User: The target is cofilin from Dikarya: MFQPCCSKSTMSRSGVAVNDSALQAFNELKLGKKVTFIIYKINDAKTEIVVEEEGTTDSYDTFLGKLPENDCRYAVYDFEYEISSGEGKRSKLVFFTWSPDTAPVRSKMIYASSKDSLRRALTGISTEIQGTDFSEVAYESVLERVSRGAGSH
The starting design is an 89-residue minibinder: GSSKEEIIRRLRKVVEGAKPSESIEEVELRMLDVVQNHANPYQREEMEKILDKYYDEYERAEKEGDPIKDPRRFHKETLQELASFLRSQ

Co-folded model of the target and the binder:
Amino acid sequence: MFQPCCSKSTMSRSGVAVNDSALQAFNELKLGKKVTFIIYKINDAKTEIVVEEEGTTDSYDTFLGKLPENDCRYAVYDFEYEISSGEGKRSKLVFFTWSPDTAPVRSKMIYASSKDSLRRALTGISTEIQGTDFSEVAYESVLERVSRGAGSH
Amino acid sequence: GSSKEEIIRRLRKVVEGAKPSESIEEVELRMLDVVQNHANPYQREEMEKILDKYYDEYERAEKEGDPIKDPRRFHKETLQELASFLRSQ
């Protein structure tokens, strides 16, 4: 008698999978050597989360300028900040769901329903932020969020 | 384009088939698929505005710490407004 050996669940219910290059880009970012940011998008066919852009940037504001005003994205940023004691810098991996109110409704829903598939694949994220406008992802807002988890009292 | 009653019937089937384990977005996406596949261009534009309104209300509730407690009721309310629009045509 033949029996199946295991169950599996590798895709979101939206049918959107995580492309292997997306995971490779994240691993390079975690190594801290080649990239400080990744911008992900869902491809036009709505079948995969892919890397739209990755690289280094000279400022957080330059990174924010890459987010489209009228469409959704995911992003990861290696967020560096100064310790108030002056003992140097720390960094935390921040995951963004960028979902501006002006994005098409299908885009907002697809990105929301596909988020968990990507998030489960990206081990090591310390902070998640949902942004619907640029004030919610501004440097000061992110700094406050990452600082709360740094052991400060 | 399908008749308005056929569109409503398909939308009701989506709402009635929703499982508790499904996210609000997953169910509302299936409603959007019915609209995009079966409504004429004018109906589609208006019904997408209705879906966008309900999604924005859901998103606002989540951000304010007042999550939707009854997803089935939420989907039924979305359906009722879509049906009301179609029947007013």
How does it sit on the target?

Model: Every structure and outcome here is computed, not measured. The binder's second helix lies against a target helix, with binder L29 on target M109 and I110, and binder L32, D33 and Q36 around target R106. From the binder's third helix, D52, Y55 and D56 meet target K108, while E59 and K63 reach target Q130 and E136, respectively. Each step is compared with the reference, the best design so far.

User: How does changing binder E to K at position 48 affect recognition of the target?

Model: Predicted recognition suffers. Binder E48, in the third helix, only grazes target V105, and the lysine variant cannot be placed reliably. Reversing the charge may be unwelcome near target R106 and K108.

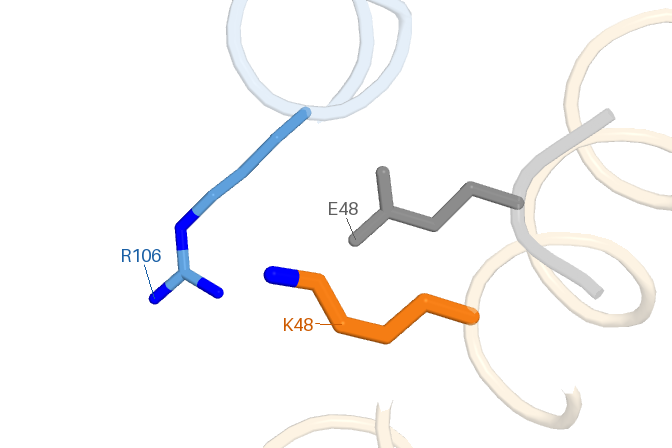
Binder E to K at position 48, with the old side chain gray, the new one orange and target R106 blue. Throughout, dashed lines are the polar contacts of just the one model drawn; a bond that most other predictions lack is treated as absent in the text.

User: Would L to Q at position 32 help or hurt the interaction?

Model: Hurt, by prediction. Binder L32 rests against target R106, and with glutamine the docking becomes uncertain. Leucine probably suits the hydrocarbon stretch of that arginine better than a polar amide does.

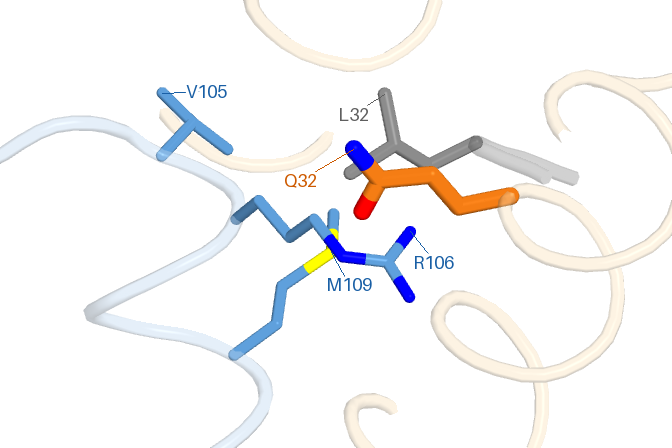
L to Q at position 32, with target V105, R106 and M109.

User: Does L to E at position 29 push affinity up or down?

Model: Down, in the model. Binder L29 covers target M109 and I110, whereas the glutamate variant finds no dependable placement. Burying a charge against these oily side chains is probably costly.

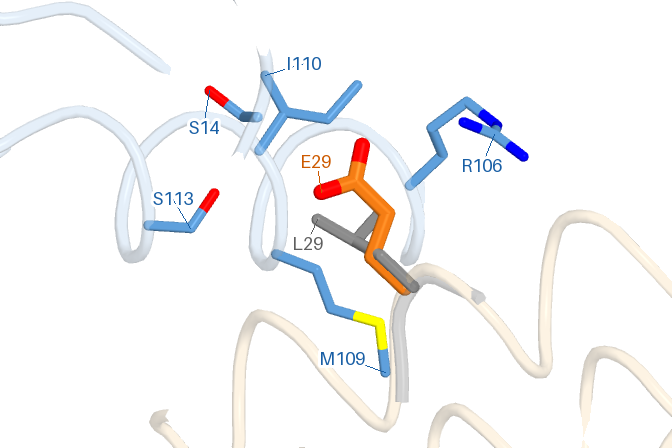
L to E at position 29, overlaid on the earlier design's pose, with target M109 and I110.

User: In which direction does L to Y at position 29 push binding?

Model: Downward, as computed. Leucine's fit against target M109 and I110 again gives way to an uncertain arrangement. Tyrosine is uncharged, so size and shape may matter here too.

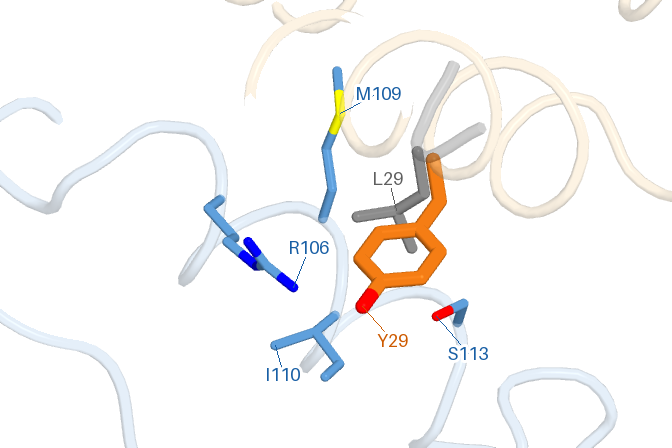
L to Y at position 29, with target R106, M109 and I110.

User: Is complex formation favoured or disfavoured by E to Y at position 28?

Model: Disfavoured, the prediction says. Binder E28, in the second helix, leans on target M109. The tyrosine variant has no trustworthy bound position, so its contacts cannot explain the loss.

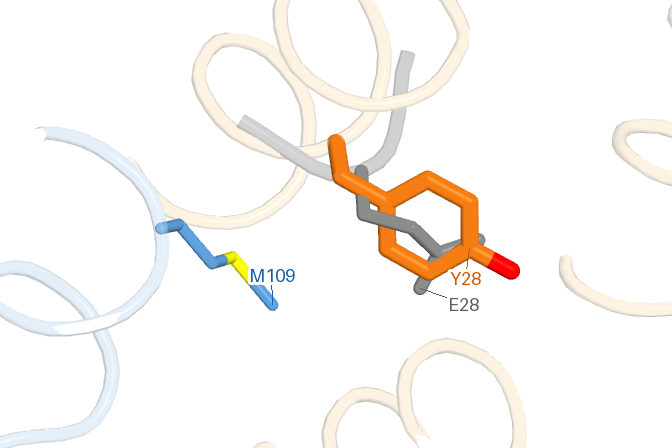
E to Y at position 28, with target M109.

User: What does Y to H at position 55 do to recognition?

Model: Predicted recognition improves greatly, and this variant becomes the reference. Both rings sit against target K108 and M109, so the partners alone don't explain the gain. The smaller histidine may fit more comfortably beside those long side chains.

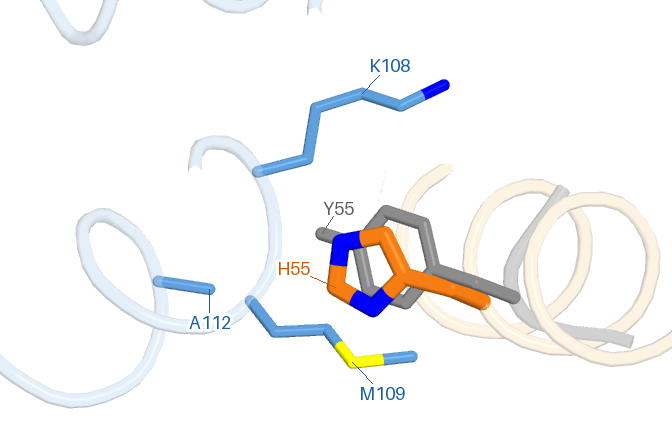
Y to H at position 55, with target K108, M109 and A112.

User: Would H to Q at position 55 help or hurt?

Model: Hurt, and by a large predicted margin, so histidine stays. Glutamine still touches target K108 and M109, and binder E59 even gains a backbone hydrogen bond to target Q130. The site seems to prefer a compact ring to either a larger ring or a flexible amide.

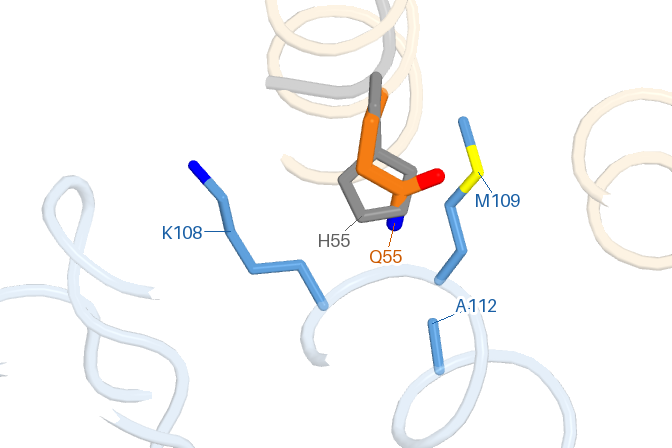
H to Q at position 55, with target K108, M109 and A112.

User: Does affinity go up or down with E to L at position 59?

Model: Modelled affinity goes down. Binder E59 hydrogen-bonds to target Q130 through its side chain, while leucine lies against that residue and bonds only through the backbone. A polar side chain appears to suit this partner better.

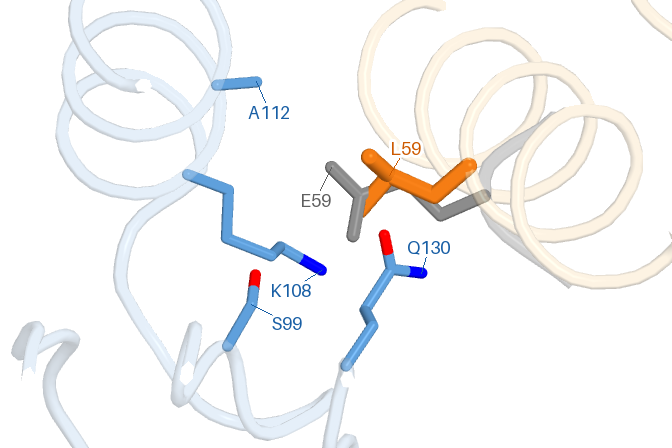
E to L at position 59, with target S99, K108 and Q130.

User: Which way does E to P at position 25 move binding?

Model: Upward, by prediction, so P25 joins H55 in the reference. Binder E25 touches target A112 and S113; proline keeps both and adds target M109. Binder H55 also gains a hydrogen bond to the backbone of target K108, and binder E59 a backbone hydrogen bond to target Q130. Proline is often tolerated near the start of a helix, as here in the second, and its nonpolar ring may seat this end more snugly.

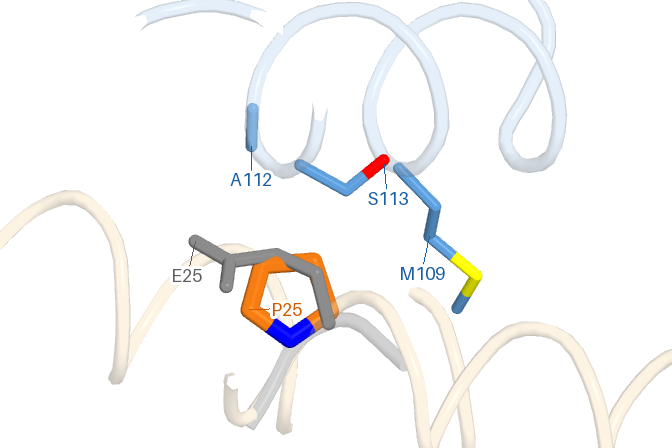
E to P at position 25, with target M109, A112 and S113.

User: Does E to M at position 26 favour or disfavour the complex?

Model: Neither; predicted formation is about the same, and the reference stands. Binder E26, in the second helix, lies against target R13 and hydrogen-bonds to the backbone of target S14. Methionine only brushes target R13 and S113, which suggests that bond contributes little.

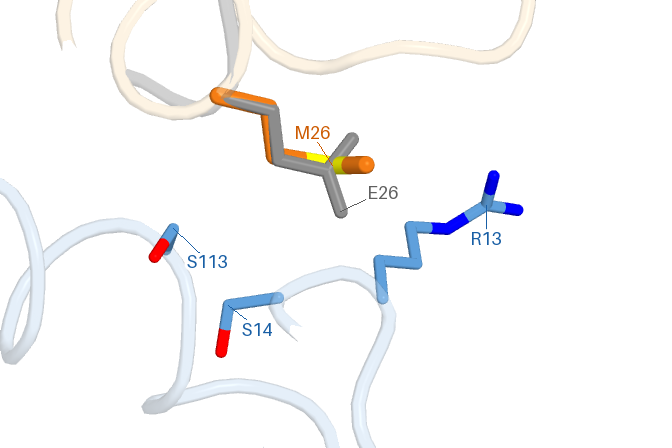
E to M at position 26, with target R13, S14 and S113.

User: On this reference, how does L to Y at position 29 affect recognition?

Model: Computed recognition suffers badly. Binder L29 nestles among target R106, M109 and I110. Tyrosine adds a hydrogen bond to the arginine but loses the methionine, suggesting that a polar contact cannot replace leucine's close hydrophobic fit.

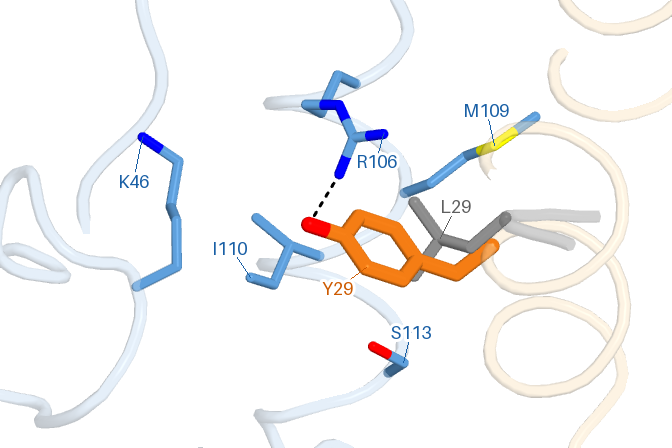
L to Y at position 29, with target K46, R106, M109 and I110.

User: Would D to E at position 52 help or hurt?

Model: Neither, really, in the model, so aspartate stays. Both acids touch target V105 and form a salt bridge with target K108. Binder H55 loses its hydrogen bond to that lysine's backbone, at no evident cost.

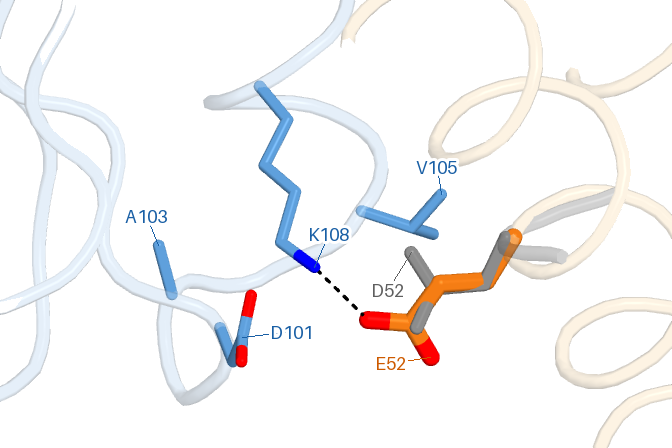
D to E at position 52, with target V105 and K108.

User: Does E to Q at position 28 raise or lower affinity?

Model: Neither, it seems from the prediction, and the reference is unchanged. Both side chains rest on target M109. Given the tyrosine result, shape probably matters more here than charge.

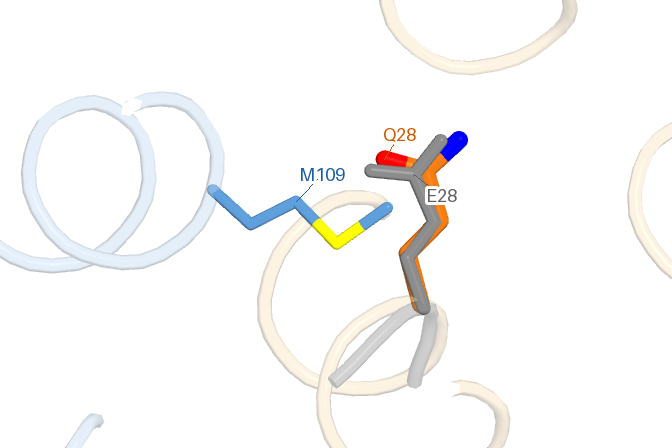
E to Q at position 28, with target M109.

User: In which direction does D to Y at position 33 push binding?

Model: Sharply downward, as modelled. Binder D33 forms a salt bridge with target R106, while tyrosine makes no lasting contact. Binder Q36 also loses its hydrogen bond to that arginine, and binder E59 and K63 lose their backbone bonds to target Q130. The charge pair may therefore steady the wider interface.

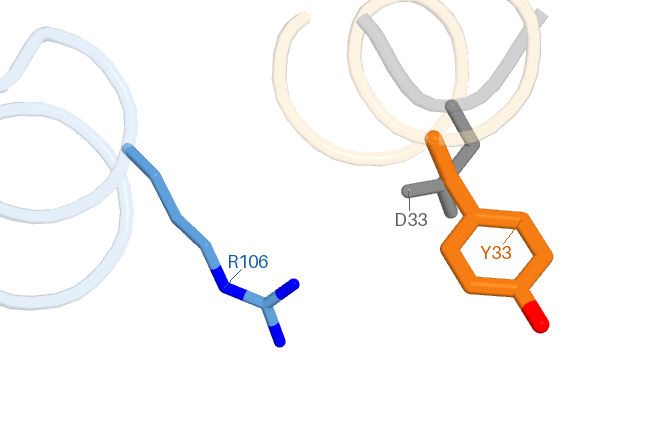
D to Y at position 33, with target R106.

User: Is complex formation favoured or disfavoured by K to S at position 63?

Model: Disfavoured, by prediction. Binder K63 touches target Q130, makes a backbone hydrogen bond to it and forms a salt bridge with target E136. Short, neutral serine still touches the glutamine but makes neither bond, which probably accounts for the drop.

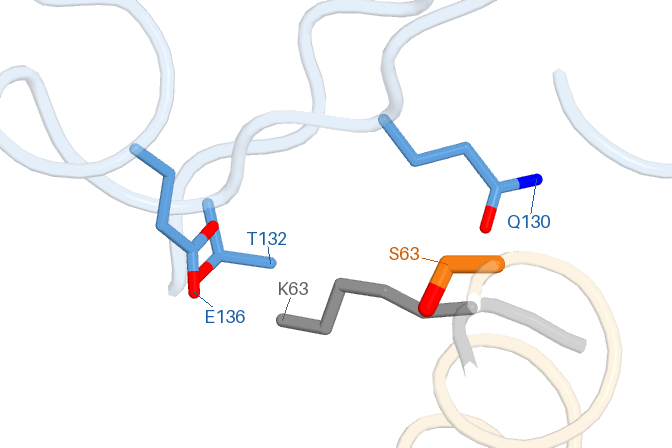
K to S at position 63, with target Q130, T132 and E136.

User: What is the effect of D to E at position 56 on recognition?

Model: Predicted recognition looks essentially the same, so the change is not kept. Either acid pairs with target K108 while sitting near the like-charged target D101. The extra length apparently leaves that balance of attraction and repulsion intact.

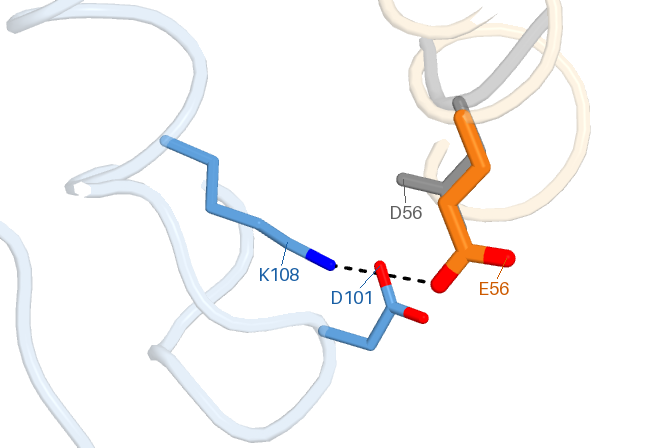
D to E at position 56, with target D101 and K108.

User: Would Q to M at position 36 help or hurt?

Model: Neither, as computed, and glutamine stays. Its hydrogen bond to target R106 gives way to a glancing touch from methionine, and binder S21, in a loop, loses a backbone hydrogen bond to target R13. Both bonds appear dispensable.

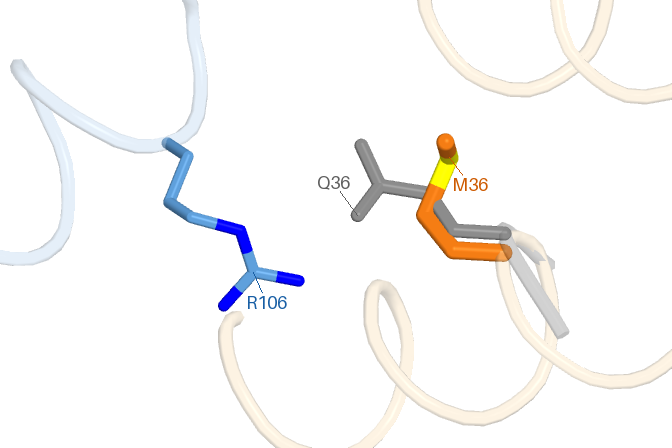
Q to M at position 36, with target R106.

User: Does K to E at position 76 push affinity up or down?

Model: Neither direction, the model suggests, so the reference holds. In the binder's fourth helix, neither residue keeps steady contact with the target. The backbone bond from binder S21 to target R13 disappears again without an evident penalty.

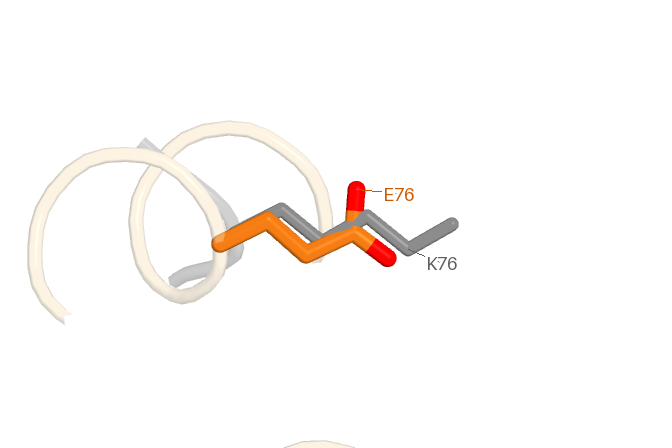
K to E at position 76, with no target residue close enough to draw.

User: Which design ranks best overall?

Model: The one combining Y to H at position 55 with E to P at position 25. It has a confidently modelled interface and is predicted to bind far better than the start.
Its sequence is: GSSKEEIIRRLRKVVEGAKPSESIPEVELRMLDVVQNHANPYQREEMEKILDKYHDEYERAEKEGDPIKDPRRFHKETLQELASFLRSQ

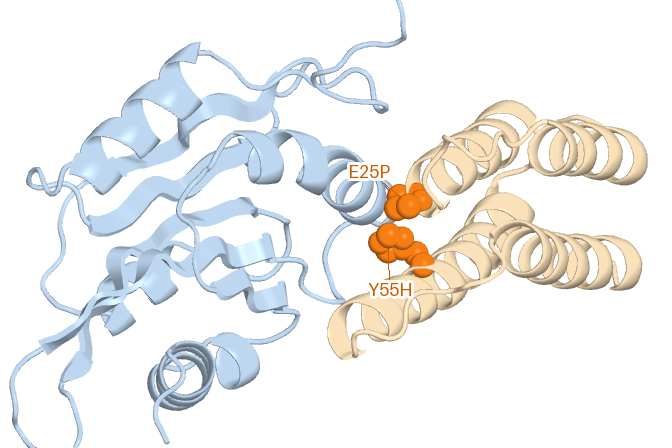
The whole final complex, with the target pale blue, the binder pale orange and the changed side chains, binder P25 and H55, as orange spheres.

User: What does this target want from a binder?

Model: The predictions favour compact side chains around target M109: proline at binder position 25, leucines at 29 and 32, and histidine at 55. Around them they favour complementary polar partners: binder D33 for target R106, binder E59 for target Q130 and binder K63 for target E136. Either acid serves at binder positions 52 and 56 beside target K108, though no step tests removing those charges. Binder positions 26, 36 and 76 tolerate the changes tried, and 28 accepts glutamine.

In the binder, the predictions argue against tyrosine at 28, 29, 33 or 55, glutamine at 55, polar replacements for the two leucines, lysine at 48, and giving up the polar pairings at 59 and 63.